A helical minibinder against a Weeksellaceae DUF4468 protein

The surface that the binder comes to cover on its target, a DUF4468 domain-containing protein from Weeksellaceae, consists mostly of strands and loops. It mixes aromatic and aliphatic side chains with polar and charged ones. The binder has 70 residues and two helices.

Target sequence: MRKILLFACLSLFSGVALGQKFQLTSTGFVNADEPSKDYVVLEFPNQNQETIYKKVLVMLNKKYKSAKNVISSVEPETITINAISAKKIRRTGMHSFDNHYNITISFRDGKVKVDAPKFELTTYDYGKKQEMYLQGGFSLDGSSFGIFKKDGTIKIDKAVEDLNSFANEFVDDIKKADDKDEW

Starting binder sequence: NEPTDEQKIVIIFVQLVEAIRRYARARRAAGGPGSASEAERERVRRARNEVLYYALQLPVAIEQAEENQQ

Computed backbone of the complex, before any changes:
């Protein structure tokens, strides 16, 4: 009886804490707790679609310096982000890549869906383009790098760490759009 | 089979040596002072940039090898 009650309590707390973050895999980002889903859903209780949309849009306009070039939307249904984070994704401590990303955010009464970020990782040295891909072999000219091995295990752990931080910091920013600003 | 980290360093070093050879050939083809065409000068600049590219890749490859040993 004690173990059944403790297990039930853990399940309730786990349910509240689950399903709200991304995890990078060899095929892209998935919901960390529900890997069959390529999105997360965030609760905005007792708020309609338009209210949530406006709060998130205000936060995104604060986040992005050139919002006109980054943010596109179909009010109040969707916001799409097309942006670049310069040198944010490490391959090594000495070698970092720009993150060119696209994120779609969808709104309904009481909730926000954040789709798995799409991304391209590039940098240039002396006019030569270098890329990281989710999967790929070693290139002899040092211009192409696979983040995962063929069997899906991690090859470039710094890139996985930084991509996970990127995705989940974005999700956290969306969650914080509901926070009160005290004037 | 994917090369070992040490083998990758050797591969990049060989690429650097070949880039240096291409640069030396481009310099000779451009001739003496003031005789090079714009096309010849551009080939020399591109060949020099290729040398610099591979020279940068060596310390990155060494760092990757050291990080993978942790």
């Amino acid at each position: 009886m004690r173990k059944i009650l403790l297990f039930a309590c853990l399940s309730l707390f786990s349910g509240v804490a689950l399903g709200q973050k991304f995890q990078l895999t060899s095929t892209g980002f998935v919901n960390a707790d529900e890997p069959s889903k390529d999105y997360v859903v965030l609760e905005f209780p007792n708020q309609n679609q338009e209210t949530i949309y406006k709060k998130v849009l205000v936060m995104l306009n604060k986040k992005y310096k050139s919002a006109k070039n980054v943010i596109s939307s179909v009010e109040p249904e969707t916001i799409t982000i097309n942006a670049i984070s310069a040198k944010k994704i490490r391959r090594t401590g000495m070698h970092s890549f720009d993150n060119h990303y696209n994120i779609t955010i969808s709104f309904r009464d009481g909730k926000v869906k954040v789709d798995a970020p799409k991304f391209e990782l590039t940098t240039y040295d002396y006019g030569k383009k270098q890329e990281m891909y989710l999967q790929g072999g070693f290139s002899l000219d040092g211009s192409s790098f696979g983040i995962f091995k063929k069997d899906g295990t991690i090859k470039i752990d710094k890139a996985v760490e930084d991509l996970n931080s990127f995705a989940n910091e974005f999700v956290d920013d969306i969650k914080k759009a509901d926070d009160k600003d005290e004037w | 089979n994917e090369p070992t980290d040490e083998q990758k360093i050797v591969i990049i070093f060989v690429q650097l040596v070949e880039a240096i050879r291409r640069y030396a050939r481009a310099r000779r083809a451009a001739g003496g002072p003031g005789s090079a065409s714009e096309a010849e000068r551009e080939r020399v600049r591109r060949a020099r940039n290729e040398v610099l590219y591979y020279a940068l890749q060596l310390p990155v490859a060494i760092e990757q090898a050291e990080e993978n040993q942790q």

All structures and binding changes here come from a model's predictions for each variant, not from measurement. Each variant is compared with the reference, the best design so far. The first reference is the starting binder, which has no reliable placement on the target. Below, residues numbered up to 70 are the binder's, and all higher numbers are the target's.

The swap K8E increases predicted affinity and is carried forward. The binder now takes a defined position, with Glu8, in the first helix, lying against target Phe138 and forming a salt bridge with Lys155. Glutamate probably suits the site by reaching a positive charge that would repel the original lysine.

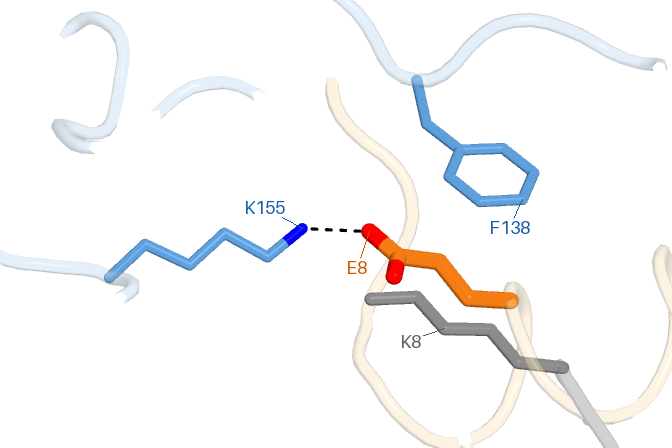
The K8E swap, with the old side chain in gray, the new one in orange and target Phe138 and Lys155 in blue. Each close-up shows one of several predicted models, with close polar atoms joined by dashes; the discussion ignores those that don't recur across predictions.

At the same position, E8D scores below the reference. Aspartate keeps the charge but is one methylene shorter, and the binder's placement becomes uncertain again. Touching both Phe138 and Lys155 seems to require length as well as charge, and Glu8 stays.

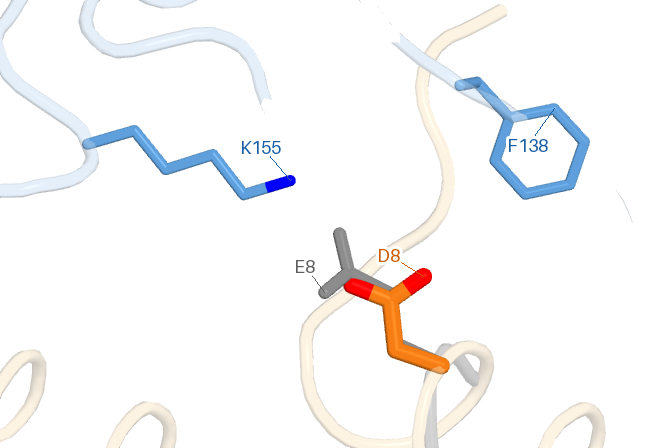
E8D beside target Phe138 and Lys155.

Combining P3K, Y53I and E67H is predicted to be severely damaging. In the reference, Pro3 in the opening loop rests on Phe138. On the second helix, Glu67 meets Thr92 and Lys158, while Tyr53 lies among Asp125, Tyr126, Lys128 and Gln130 and hydrogen-bonds to the Gly142 backbone. The variant has no dependable binding mode. Losing that well-surrounded ring is a plausible cause, but the swaps cannot be separated.

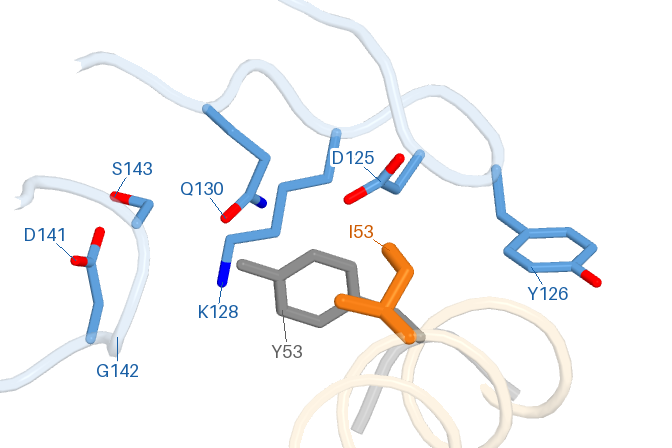
Y53I among target Asp125, Tyr126, Lys128, Gln130 and Gly142.

With Y53Q, Q57V and E63N, the modelled interface deteriorates sharply. These second-helix swaps remove the same ring, eliminate the amide that bonds to target Gln130, and shorten the glutamate that hydrogen-bonds to Thr92 and the Met94 backbone. Any of them could explain why the binder can no longer be placed with confidence.

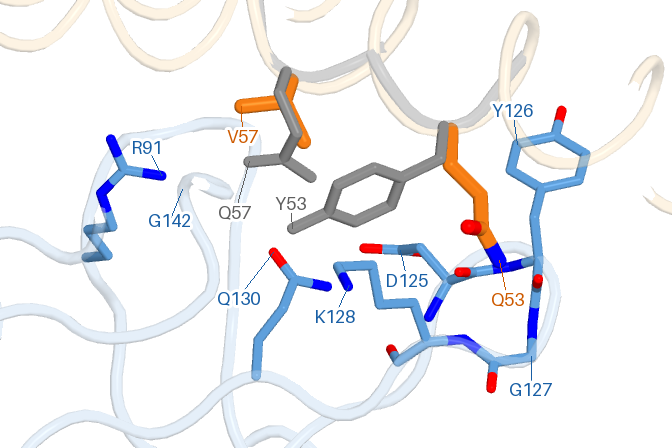
Y53Q and Q57V, laid onto the earlier design's pose, near target Arg91, Asp125, Tyr126, Lys128 and Gln130.

N49D is predicted to be tolerated but brings no gain, so it is not kept. Both side chains only graze target Tyr126 from the second helix, which may be why the added charge matters little. Binder Leu56 also loses contact with that ring, at no evident cost.

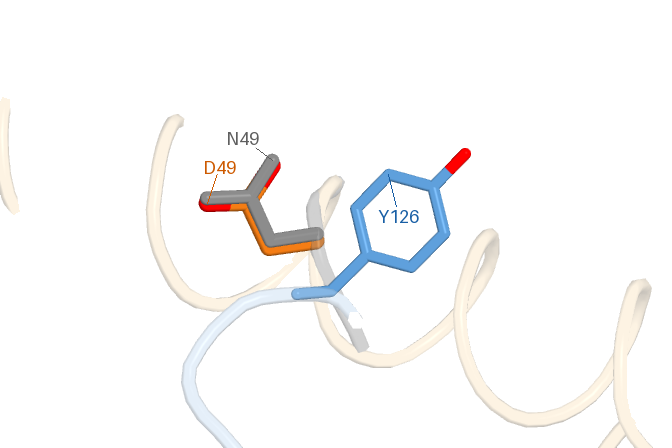
N49D next to target Tyr126.

With Q15N, Y53W and Q64I, the modelled interface improves, and all three swaps enter the reference. Asn15, in the first helix, preserves glutamine's hydrogen bond to the target backbone at Leu140. Trp53 still meets Asp125, Lys128 and Gln130, exchanges Tyr126 for Ser143, and bonds to the backbone of Asp141 instead of Gly142. Ile64, in the second helix, replaces a hydrogen bond to Arg91 with packing against Arg91 and Thr92.

Elsewhere, binder Asp5 pairs with Lys155, and Gln57 and Val60 reach Arg91, while Ile11 leaves Leu140 and Glu63 loses its hydrogen bonds. The indole may help by offering a broader ring that still donates a hydrogen bond, but the gain belongs to the set.

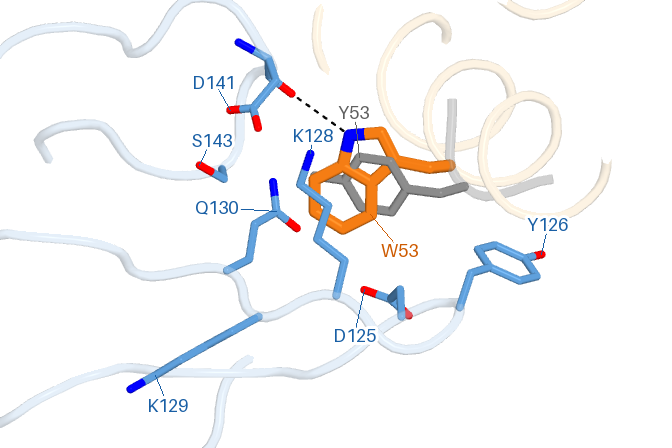
Y53W among target Asp125, Tyr126, Lys128, Gln130, Asp141 and Ser143.

The variant carrying N15G, Q57S and E67W scores far below this reference and has no trustworthy placement. Glycine removes the side chain that bonds to Leu140 and tends to weaken helices. Serine is probably too short to link Arg91 and Gln130 as Gln57 does, and tryptophan cannot reproduce the salt bridge from Glu67 to Lys158. The share of each swap is unknown.

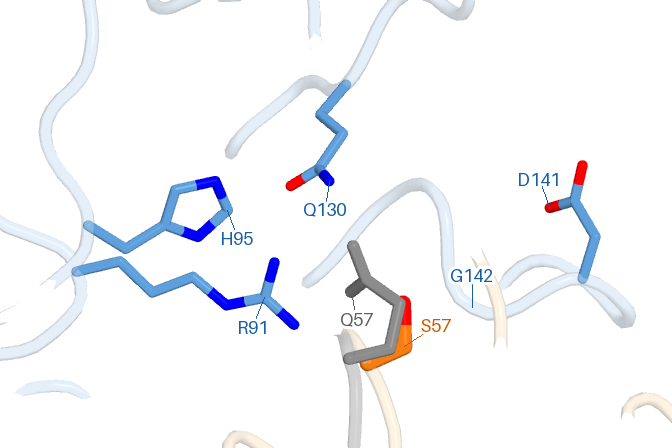
Q57S near target Arg91, His95 and Gln130.

I12M, in the first helix, is predicted to stabilize the complex and joins the reference. Isoleucine touches target Phe138, whereas methionine extends to Asp141 as well. Binder Ile11 also regains Leu140, and Leu56 meets His95. The longer, unbranched side chain may let both helices settle more closely onto the target.

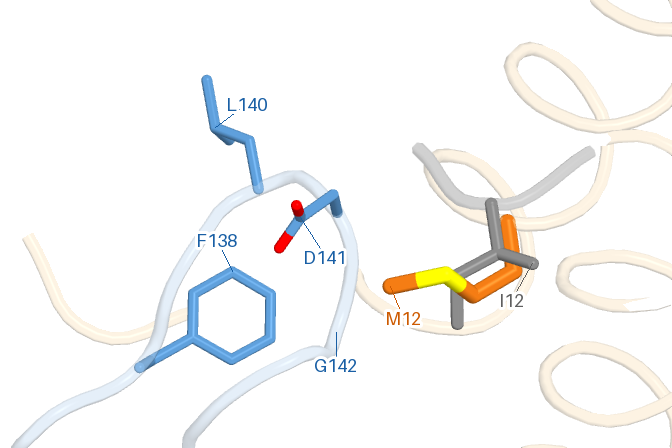
I12M beside target Phe138, Leu140, Asp141 and Gly142.

Together, N1D, I9V and V60D leave predicted affinity essentially unchanged, and the reference stands. Positions 1 and 9 make no lasting target contact before or after. Val60, in the second helix, lies against Arg91, Met94 and His95, while Asp60 forms a salt bridge with Arg91 and hydrogen bonds with Thr92 and His95. Further salt bridges appear elsewhere, and Met12 leaves Asp141. The cost of stripping water from a carboxylate may offset the new polar bonds.

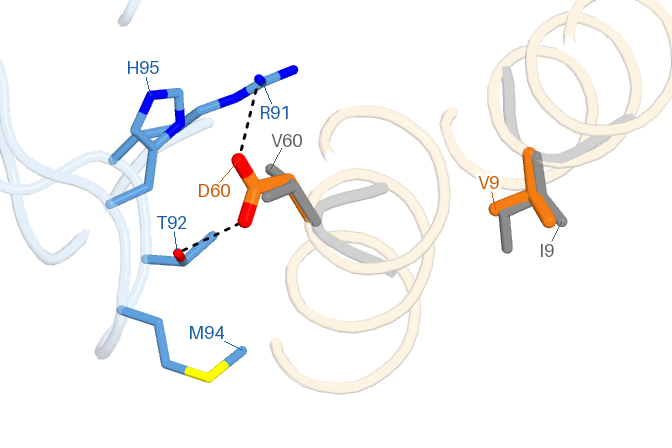
V60D and I9V, with target Arg91, Thr92, Met94 and His95.

I11F, M12V and L56Y are jointly predicted to destabilize the complex greatly. In the reference, Ile11 and Met12 cover the target loop bearing Phe138, and Leu56 fits among His95, Asp125 and Tyr126. The variant has no reliable pose to inspect, but the new rings may crowd these sites, and valine lacks methionine's reach.

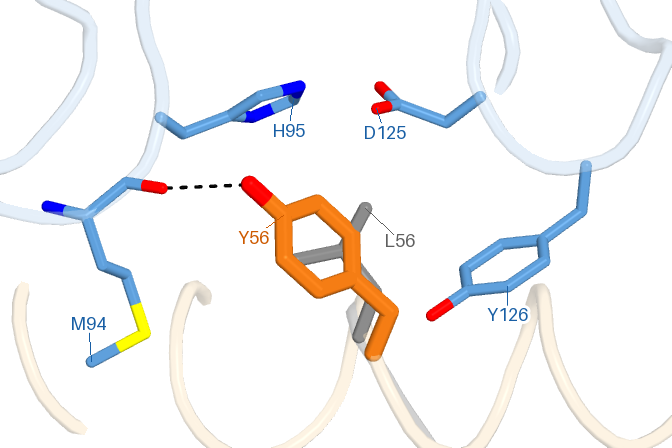
L56Y among target Met94, His95, Asp125 and Tyr126.

A variant with R25E, Y54F and E67R scores about level with the reference and is set aside. Position 25, in the first helix, has no consistent target partner in either form. Phe54, in the second, touches Asp141 as tyrosine does, suggesting that the hydroxyl is dispensable. Arg67 trades the salt bridge to Lys158 for one to Asp157.

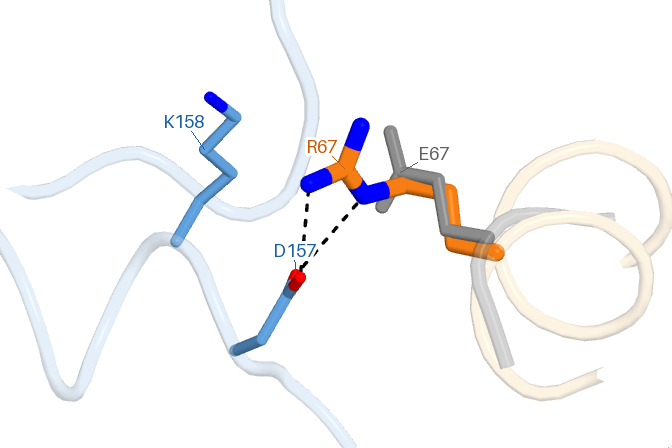
E67R beside target Asp157 and Lys158.

With N1E, M12H and Q57E, predicted affinity decreases steeply. Glu1 only brushes target Lys150, and Glu57 keeps the bond to Gln130 while forming a salt bridge with Arg91. His12 makes only glancing contact with Phe138 and Gly142, in place of methionine's packing. Leu56 and Val60 also leave His95, and Ile64 leaves Ile156. The poorer fit at position 12 is a likely contributor, though it is not tested alone.

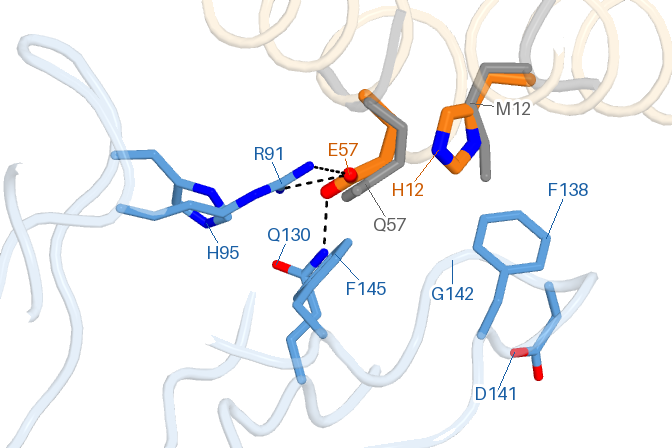
Q57E and M12H near target Arg91, His95, Gln130, Phe138, Asp141 and Gly142.

On its own, E67R is predicted to be tolerated, with no advantage to carry forward. Arginine again pairs with Asp157 while lying close to the like charge of Lys158. Because the target presents opposite charges side by side, either sign can apparently find a partner.

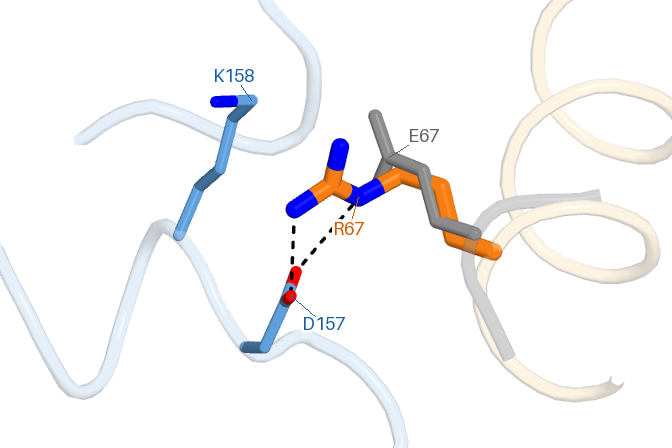
The single swap E67R with target Asp157 and Lys158.

The combination of E8P, N49P and E67D scores far below the reference. Pro8 still touches Phe138, but both it and Asp5 lack the earlier salt bridges to Lys155. Pro49 only skims Tyr126, against which Asn49 rests in the reference. Asp67 retains the bridge to Lys158 but approaches the like charge of Asp157. Proline cannot donate a backbone hydrogen bond, so placing one in each helix may also distort the binder.

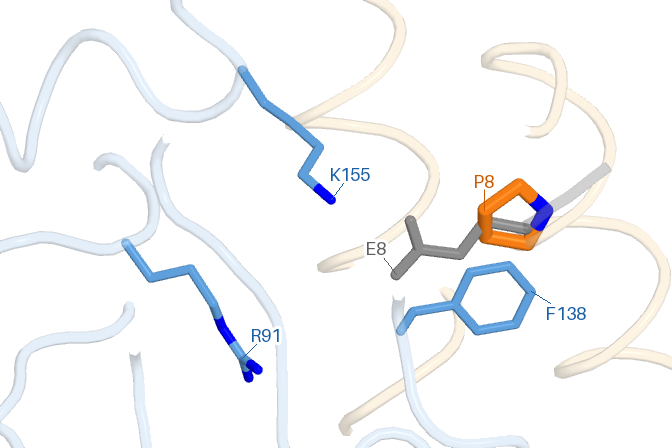
E8P with target Arg91, Phe138 and Lys155.

L52I, in the second helix, is predicted to be strongly damaging. Either isomer lies against target Tyr126, but with isoleucine, Leu56 loses His95 and Tyr126, and Met12 loses Asp141. Branching closer to the backbone may shift how the helix sits and so loosen contacts beyond the swap itself.

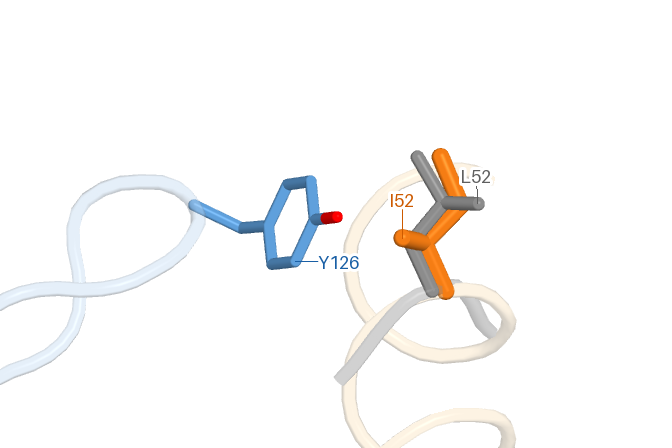
L52I next to target Tyr126.

E67I leaves the modelled interface about as good as before and is not adopted. The salt bridge to Lys158 gives way to a faint contact with Asp157. Meanwhile Glu63 bonds to Thr92, Ile64 meets Arg91, and Met12 leaves Asp141. A charge at position 67 therefore seems unnecessary.

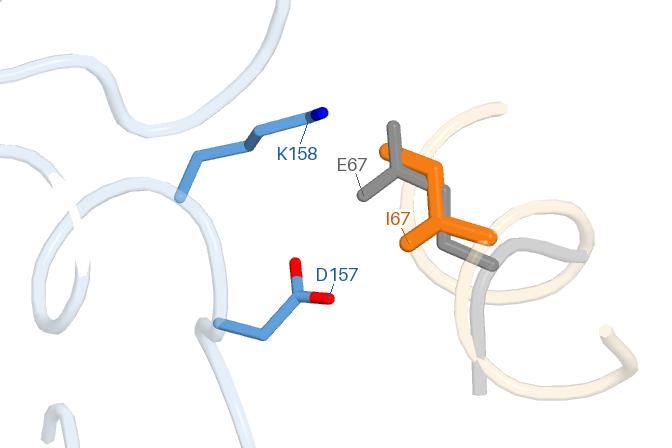
E67I beside target Asp157 and Lys158.

The best design overall carries K8E, I12M, Q15N, Y53W and Q64I. It scores far above the starting binder, and its interface is predicted with confidence.

Final binder sequence: NEPTDEQEIVIMFVNLVEAIRRYARARRAAGGPGSASEAERERVRRARNEVLWYALQLPVAIEIAEENQQ

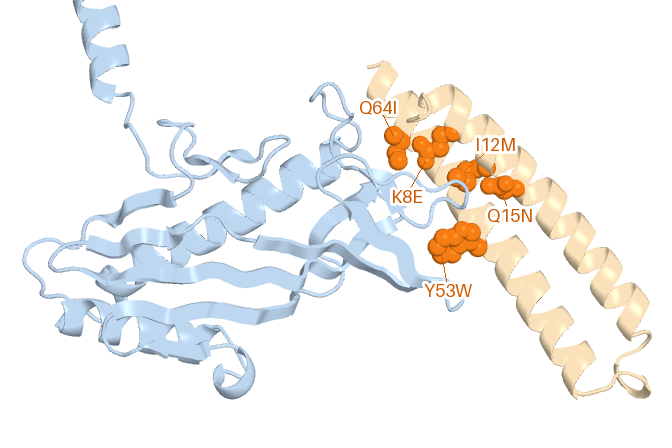
The final complex, with the target in pale blue, the binder in pale orange and side chains that differ from the start as orange spheres.

The predictions favor a binder whose first helix covers the target's Phe138 loop, with glutamate at position 8 reaching Lys155, isoleucine at 11, a long nonpolar methionine at 12, and an amide at 15 for the Leu140 backbone. On the second helix they favor leucine at 52 against Tyr126. Combined swaps also suggest a large, hydrogen-bonding aromatic at 53, leucine at 56, and glutamine at 57 between Arg91 and Gln130. Positions 60 and 67 appear to accept either nonpolar or charged side chains. The predictions disfavor lysine or aspartate at 8 and isoleucine at 52 and, less certainly, helical prolines, rings at 11 and 56, valine or histidine at 12, and loss of the ring at 53.